# Shaping a minibinder against a zinc/iron-chelating domain protein

A phenylalanine, set in a helical surface of greasy side chains bordered by charges, marked the binding site on this target, a zinc/iron-chelating domain-containing protein from Desulfovibrionaceae. All structures were computed rather than measured, as was every verdict on whether a replacement helped, hurt or maintained binding.

Target sequence: MGQTIQRECTRCATCCAKGGPALHRQDMALLEKGAFGYKDLITFRRGELMRDQISGGLVPLEEEIVKLRGRDAASWTCCFLNVVDRLCFIYADRPSECRALDCWNPETIEAMYNKDRVTREDILGADSGAAELVRVHEEKCGYPMLERLAAAFDQDPAAREAFAEAVRFDMAFRAVVREKADIPANEMDFYFGRPLSETAHIFGLRVVVTEHGPQVERESAPAAA

Starting minibinder: MRRRRERVERIRRRTRALPGDPWIRRAVLSFLDIVEENVESEDGFNFLVDIFEDYVEEQEEKQ

A model of the two together, with the target as the first chain:
């Protein structure tokens, strides 16, 4: 009780190390002015299993989340955090969740959490060609369908084949779109989320490339543990 | 509708004739099915089909 009451961010980087913020409606102005771009974003799609910041558990998303991406495939540390000196490269233009994060008074961030978040269609424009690509991809590669197929994977050969076809579609779709739709490879995580080849492990499955194309199999236990 | 159907069917035939990986050809055919079945806007349809027609055309030129 005899400690100084904290009233401002000390830039300790603890929250940045746990992941970048989700974008809310007011953050679209930051994107428009170029504080960050699509290459700095990742989408977690509807039905994707994610850690719920309030409950602390893993739950499937009811709605997609667009957020600042992690540093790389192995790290959720925000891509704008310099881990050596703990400085945020965009501190002056940080998203609203970062501005609302009062670690000394968490009620501000808790009040905004899960409210007024943007979707890919909000950012792209619902009538845009890019939004049409997103909808086609969701039709073939949506997580609610994949969850059902994965649940039947061991017992139903048709479910195994349908899951594999979704993976093949995801891979081919990304290759064609990257080449022909002017969507850079480093923006793919924003447009279509993580590739299914990377997320199949959530279902205990893995993608193996064979001479006949990508196949999907039950993931073996970690090496001899 | 007849015009869209005829255009898409032409692209399907060209896709089936391409050399290379059968699973990629199957994915392109699946994309065309989804677009034909679900995309009502003429501008949206043309945008999506143009992307995949350009892909097919490039693959034909590589033969």
């Amino acid at each position: 009780m005899g400690q100084t009451i904290q009233r401002e961010c000390t830039r300790c980087a603890t929250c940045c190390a746990k992941g970048g913020p989700a974008l809310h409606r007011q953050d679209m102005a930051l994107l428009e002015k170029g504080a960050f771009g699509y290459k700095d974003l990742i989408t977690f799609r509807r039905g994707e299993l994610m850690r719920d910041q309030i409950s602390g558990g893993l739950v499937p998303l009811e709605e997609e989340i667009v957020k600042l991406r992690g540093r790389d495939a192995a790290s959720w540390t925000c891509c704008f955090l310099n881990v050596v000196d703990r400085l945020c490269f965009i501190y002056a233009d940080r998203p609203s969740e970062c501005r609302a994060l009062d670690c000394w008074n968490p009620e501000t961030i808790e009040a905004m959490y899960n409210k007024d978040r943007v979707t890919r269609e909000d950012i792209l424009g619902a009538d845009s060609g890019a939004a049409e690509l997103v909808r086609v991809h969701e039709e073939k590669c949506g997580y609610p369908m994949l969850e059902r197929l994965a649940a039947a994977f061991d017992q139903d050969p048709a479910a195994r084949e349908a899951f594999a076809e979704a993976v093949r579609f995801d891979m081919a779709f990304r290759a064609v779109v990257r080449e022909k739709a002017d969507i850079p490879a480093n923006e793919m995580d924003f447009y279509f989320g993580r590739p299914l080849s990377e997320t199949a492990h959530i279902f205990g499955l893995r993608v193996v490339v064979t001479e006949h194309g990508p196949q999907v199999e039950r993931e073996s236990a970690p090496a001899a543990a | 509708m007849r015009r869209r159907r005829e255009r898409v069917e032409r692209i399907r035939r060209r896709t089936r004739a391409l050399p290379g990986d059968p699973w990629i050809r199957r994915a392109v055919l699946s994309f065309l099915d989804i677009v034909e079945e679900n995309v009502e806007s003429e501008d949206g349809f043309n945008f999506l089909v143009d992307i995949f027609e350009d892909y097919v055309e490039e693959q034909e030129e590589k033969q």

That phenylalanine, the target's Phe169, lay against the second helix of the 63-residue binder, while the third helix ran from the target's Gly129 toward Lys180. Below, residues numbered up to 63 belong to the binder, and all higher numbers to the target. The starting design was the first running best.

## 1. F31D

Binder Phe31, on the second helix, rested against the target's Val136, Phe169 and Phe173. Replacing it with aspartate was predicted to be severely deleterious. The candidate could not be placed reliably on the target, probably because a carboxylate is costly to bury among nonpolar side chains. Phe31 stayed.

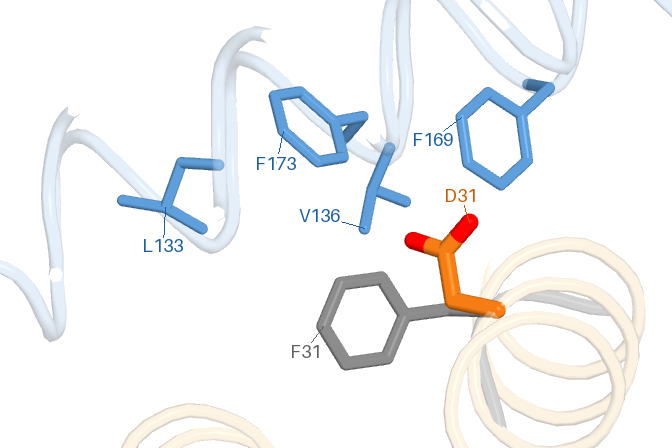
F31D laid onto the earlier pose near Leu133, Val136, Phe169 and Phe173, with the old side chain gray, the new one orange and target residues blue. These views use one predicted model apiece and draw its polar contacts as dashes; the text follows the consensus of the predictions, so the two can differ.

## 2. G44R

Gly44, on the third helix, only grazed the target's Glu132. Arginine here was predicted to improve binding, and the candidate became the running best. Arg44 hydrogen-bonded to the backbone of Asp127, and binder Val39 gained contact with Glu132, although Tyr55 left Lys180. A side chain probably helped by reaching surface that glycine could not.

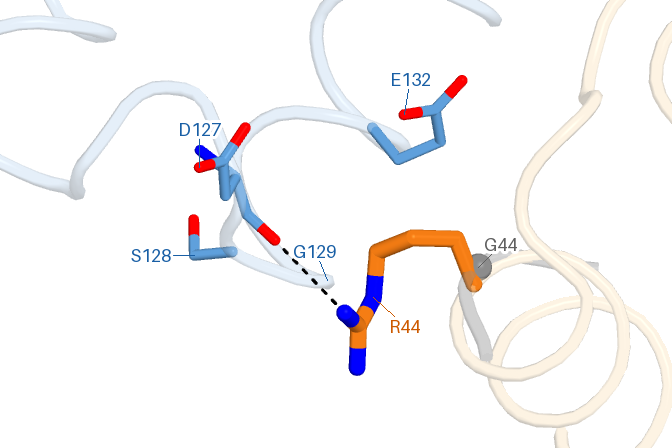
G44R beside target Asp127, Ser128, Gly129 and Glu132.

## 3. N38R

Asn38, on the second helix, had no lasting contact with the target. The arginine candidate was expected to be a weaker binder and was dropped. Arg38 formed a salt bridge with Glu139 and binder Ser30 hydrogen-bonded to Lys140, while Ile34 lost touch with Phe169. The added polar contacts did not account for the decline.

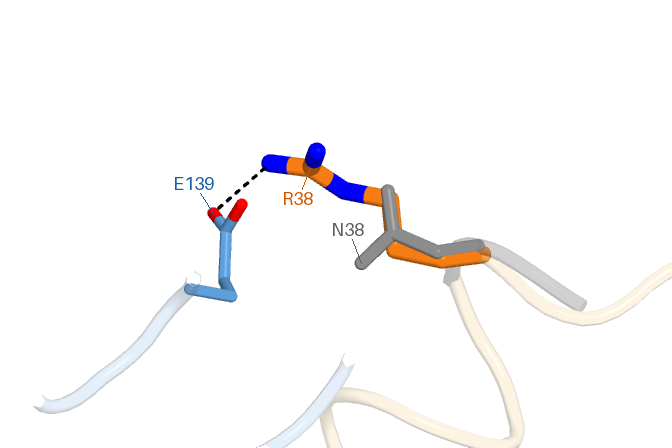
N38R beside target Glu139.

## 4. E37R and N38R

This candidate paired the same replacement with arginine at neighboring Glu37, which also lacked a steady target contact. Together they were predicted to boost binding, and both entered the running best. Each arginine formed a salt bridge with Glu139, though Arg38 sat near the positive Arg135 and Ile34 again left Phe169.

Since N38R alone had been unfavorable, adding E37R made the difference. Reversing a negative charge near the target's Glu139 plausibly turned repulsion into attraction, but E37R was never tried by itself.

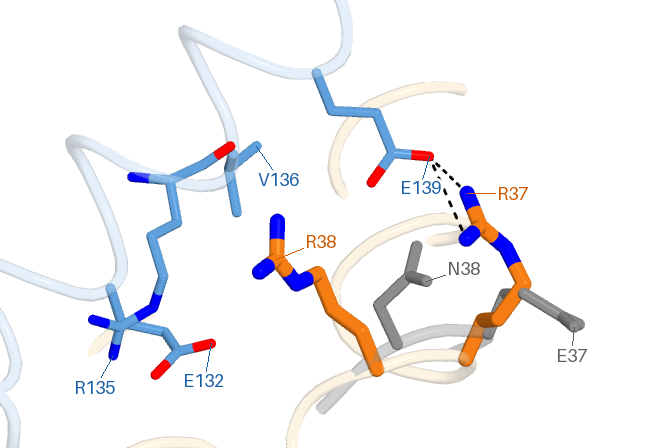
E37R and N38R near target Glu132, Arg135, Val136 and Glu139.

## 5. V39A

Val39, in the loop between the interface helices, leaned on the target's Glu132. Shortening it to alanine was predicted to impair binding greatly, so valine was retained. Ala39 made no steady contact, and binder Phe31 lost Leu133, despite a new Arg44 salt bridge to Asp127 and contact between Phe52 and Phe173. Valine's branches may have both covered Glu132 and supported the neighboring packing.

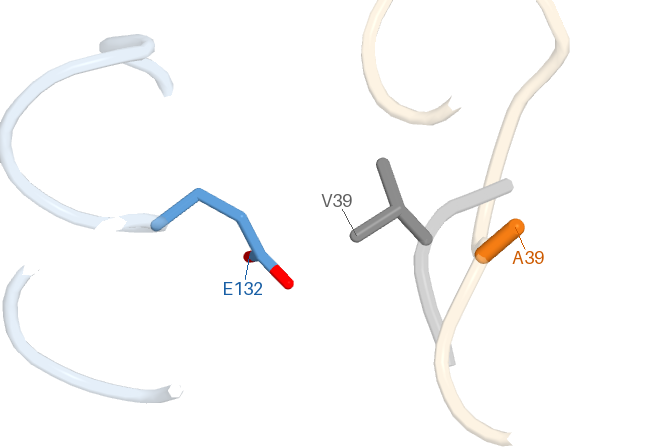
V39A beside target Glu132.

## 6. R44Q

In the running best, Arg44 hydrogen-bonded to the Asp127 backbone, touched Ser128 and lay along Glu132 in a salt bridge, with Arg135 nearby. Glutamine was predicted to diminish binding and was not adopted. Gln44 hydrogen-bonded to the Asp127 and Gly129 backbones and still touched Glu132, while Tyr55 regained Lys180. The salt bridge was gone, but this comparison could not establish that as the cause.

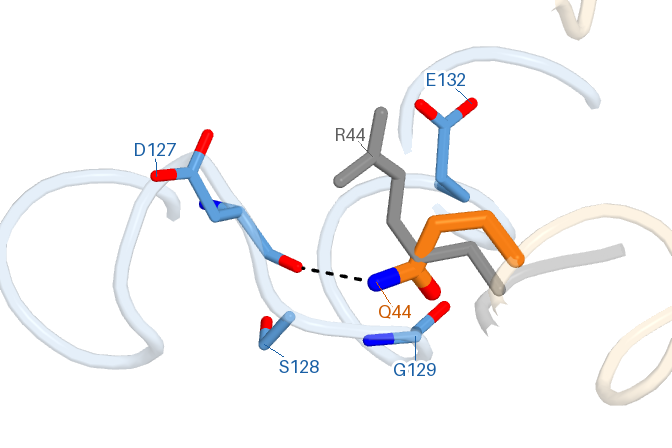
R44Q near target Asp127, Ser128, Gly129 and Glu132.

## 7. L48N

Leu48, on the third helix, nestled against the target's Glu132 and Leu133. With asparagine there, the candidate was expected to be a much weaker binder and was discarded. It adopted a different pose, in which Asn48 had no steady target contact. A short polar amide was probably a poor substitute for a leucine that helped seat the helix.

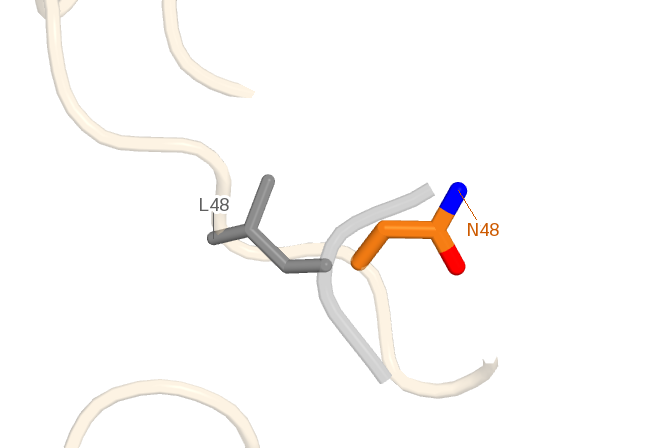
L48N, with the earlier binder overlaid on the candidate's pose.

## 8. R44I

Isoleucine was next to replace Arg44, the partner of the target's Asp127, Ser128 and Glu132. The replacement was predicted to be neutral, and arginine remained. Ile44 kept only the packing against Glu132, so neither the salt bridge nor the hydrogen bond appeared essential. Nonpolar contact and relief from Arg135 repulsion may have compensated, though the contacts did not explain why isoleucine fared better than glutamine.

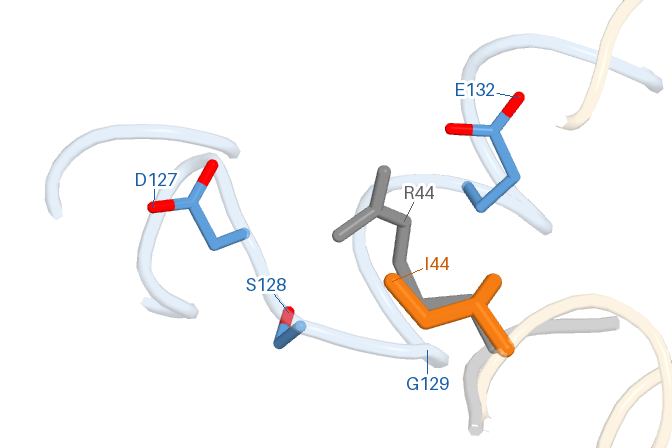
R44I near target Asp127, Ser128, Gly129 and Glu132.

## 9. F31L

Binder Phe31 now touched Leu133 as well as Val136, Phe169 and Phe173. Leucine, though also hydrophobic, was predicted to be strongly deleterious and was rejected. Leu31 kept the other partners but missed Leu133. Gains elsewhere (Arg26 with Glu161, Phe52 with Phe173, Tyr55 with Lys180) did not compensate. Taken with F31D, this suggested that the patch needed the size and flat shape of an aromatic ring.

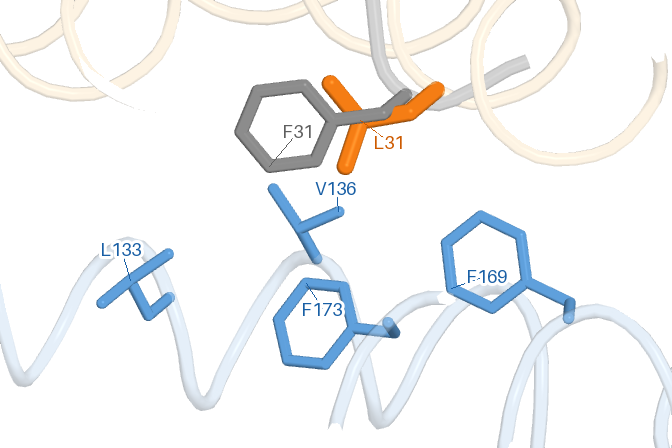
F31L among target Leu133, Val136, Phe169 and Phe173.

## 10. R44Y

Tyrosine took the place of Arg44, which lay across the target's Asp127, Ser128 and Glu132. Binding was predicted to diminish sharply, leaving the running best unchanged. Yet Tyr44 hydrogen-bonded to Asp127 and to the Asp127 and Ser128 backbones, and packed against both residues, Gly129 and Glu132. These contacts did not explain the loss, although a rigid ring may have been awkward to accommodate.

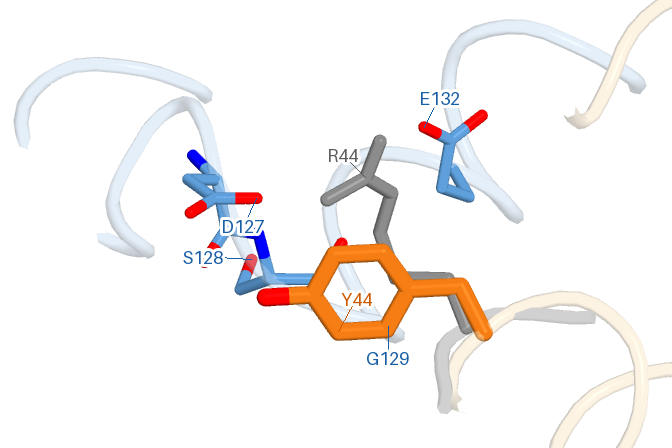
R44Y near target Asp127, Ser128, Gly129 and Glu132.

## 11. I34K and F47E

Ile34 on the second helix contacted the target's Val136, Glu139 and Lys140, while Phe47 on the third covered Gly129 and Leu133. Changing them to lysine and glutamate, respectively, was predicted to impair binding severely, and neither was kept. No dependable pose emerged. Putting charges at nonpolar packing positions was the likely problem, but the blame could not be divided between them.

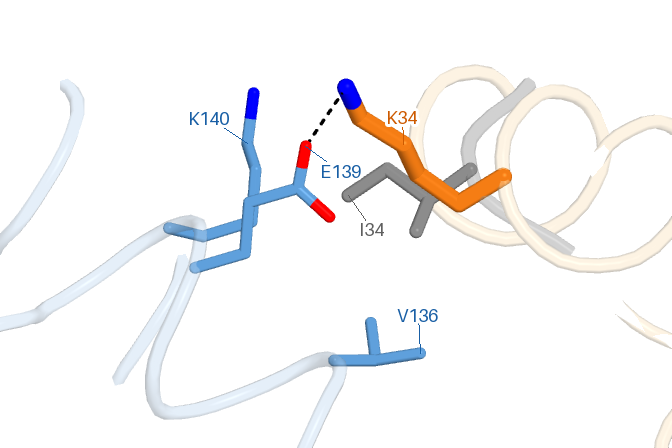
The I34K site of the double replacement, with target Val136, Glu139 and Lys140.

## 12. R38Y

Binder Arg38 paired with the target's Glu139 while lying close to Arg135. The tyrosine candidate was expected to be a far weaker binder and was set aside. Tyr38 only brushed Glu139, Arg37 lost its own salt bridge there, and Phe31 lost Leu133, although Ile34 regained Phe169 and Tyr55 regained Lys180. The bulky ring may have disturbed its neighbors' fit.

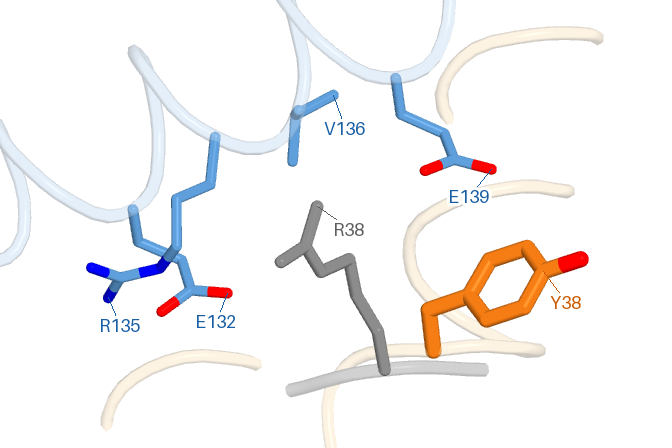
R38Y near target Glu132, Arg135, Val136 and Glu139.

## 13. R26A and I51F

Arg26 on the second helix formed a salt bridge with the target's Glu165, and Ile51 on the third fitted against Leu133, Lys180 and Ala181. Alanine at 26 with phenylalanine at 51 was predicted to be highly deleterious, so both were dropped.

Ala26 had no steady contact, and Phe51 exchanged Leu133 for Val177. Phe31 also lost Leu133, Glu58 stopped packing on Lys180, and Arg44 traded its backbone hydrogen bond for a salt bridge with Asp127. The larger ring may have shifted the helix, but the lost Glu165 pairing could also have mattered.

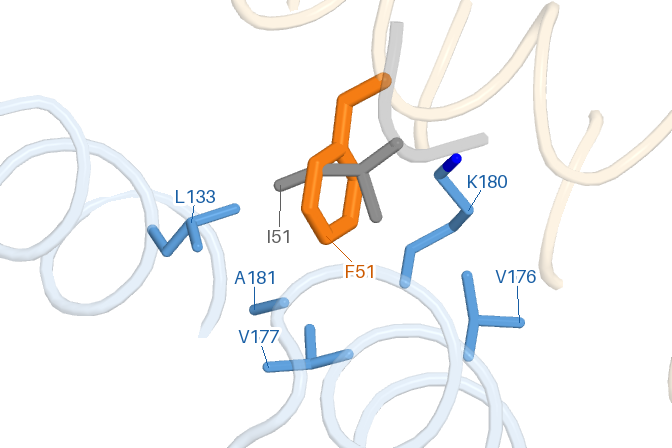
The I51F site of the double replacement, with target Leu133, Val176, Val177, Lys180 and Ala181.

## 14. Y55D

Tyr55, late in the third helix, rested on the target's Val176. Aspartate was predicted to impair binding and was not carried forward. Asp55 touched Val176 and Lys180 but brought its charge close to Glu179. That repulsion, together with poorer cover for the valine, probably accounted for the decline.

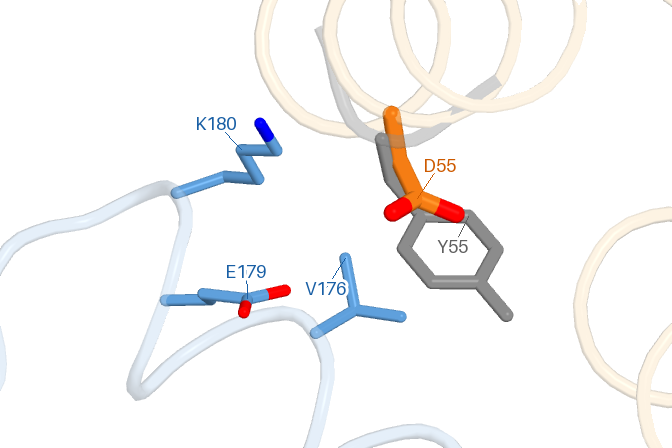
Y55D near target Val176, Glu179 and Lys180.

## 15. A27H

Ala27, on the second helix, sat directly against the target's Phe169. Histidine there was predicted to diminish binding drastically, and alanine stayed. The candidate had no convincing bound arrangement, suggesting that a space suited to a methyl group could not accept a larger, polar ring.

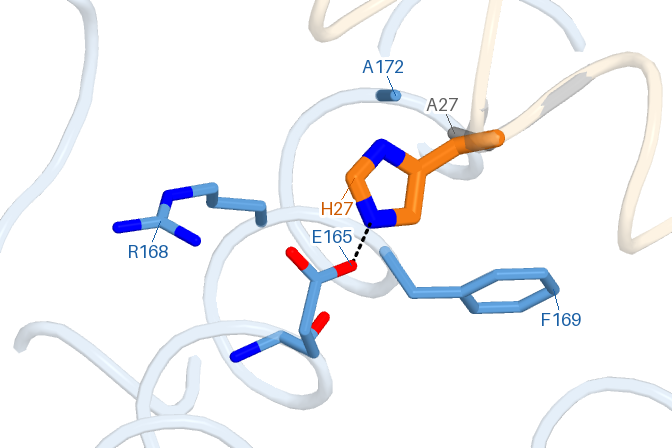
A27H near target Glu165, Arg168, Phe169 and Ala172.

## 16. S30D

Ser30, about a turn further along, also touched the target's Phe169. Aspartate was predicted to be beneficial, and this candidate became the running best. Asp30 kept the Phe169 contact and added packing and a salt bridge with Lys140, while Arg44 gained packing on Asp127. Unlike position 31, this spot apparently offered a carboxylate a positive partner at the edge of the nonpolar patch.

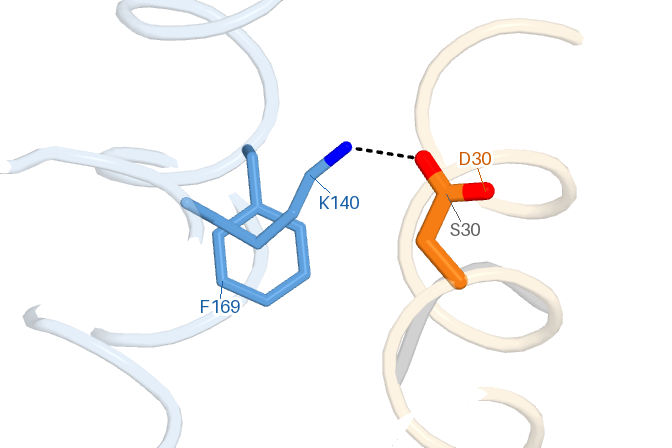
S30D beside target Lys140 and Phe169.

## 17. F52L

Phe52, on the third helix, contacted the target's Val176. Leucine was predicted to leave binding essentially unchanged, and phenylalanine was retained. Leu52 made only glancing contact with Val176, so this ring seemed to contribute much less than that of Phe31.

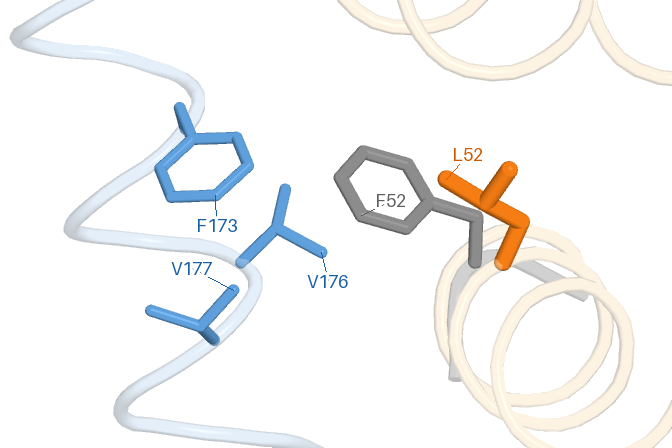
F52L near target Phe173, Val176 and Val177.

## 18. R38T

Binder Arg38, still paired with the target's Glu139, was replaced by threonine. The predicted effect was neutral, and the running best stood. Thr38 had no steady target contact, and Arg44 lost touch with Ser128. The Arg38 salt bridge therefore looked dispensable, consistent with N38R having offered no benefit alone.

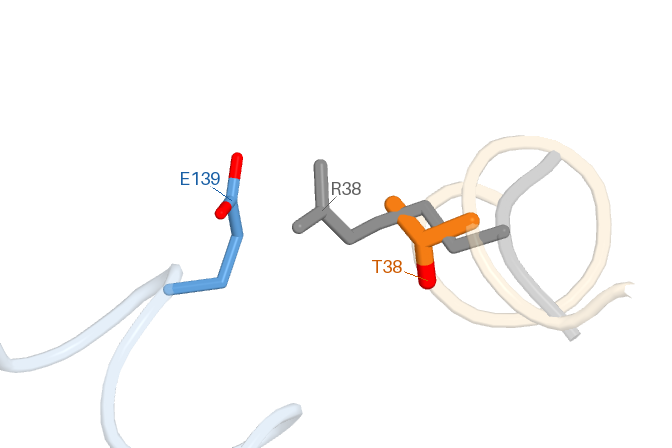
R38T beside target Glu139.

## The resulting design

The best design overall was candidate 16, carrying S30D, E37R, N38R and G44R. It had a confidently modelled interface and was expected to be a much stronger binder than the starting design.

Final sequence: MRRRRERVERIRRRTRALPGDPWIRRAVLDFLDIVERRVESEDRFNFLVDIFEDYVEEQEEKQ

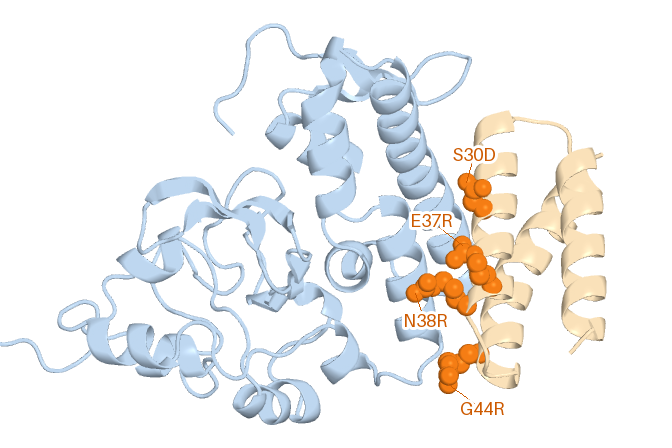
The final complex, with the target pale blue, the binder pale orange and side chains that differ from the start as orange spheres.

## What the predictions favored

The predictions favored a closely fitted nonpolar center: phenylalanine at binder position 31 against the target's Leu133, Val136, Phe169 and Phe173, a small residue at 27 against Phe169, and Val39 and Leu48 against Glu132. Tyrosine was preferred to aspartate at 55, while 52 tolerated leucine. Ile34, Phe47 and Ile51 also lined the interface but were changed only in pairs of replacements. Trp23, packed against Arg168, Met171, Ala172, Gly213 and Pro214, went untested.

At the rim, they favored aspartate at 30 facing Lys140, arginine at 37 facing Glu139, and arginine or isoleucine at 44 against Glu132. With Arg37 present, position 38 accepted arginine or threonine.

They disfavored charged or polar replacements in the nonpolar center, smaller side chains at 31 or 39, histidine at 27, tyrosine at 38 or 44, glutamine at 44, and an added negative charge near Glu179. Extra hydrogen bonds and salt bridges were not, by themselves, a reliable sign of better predicted binding.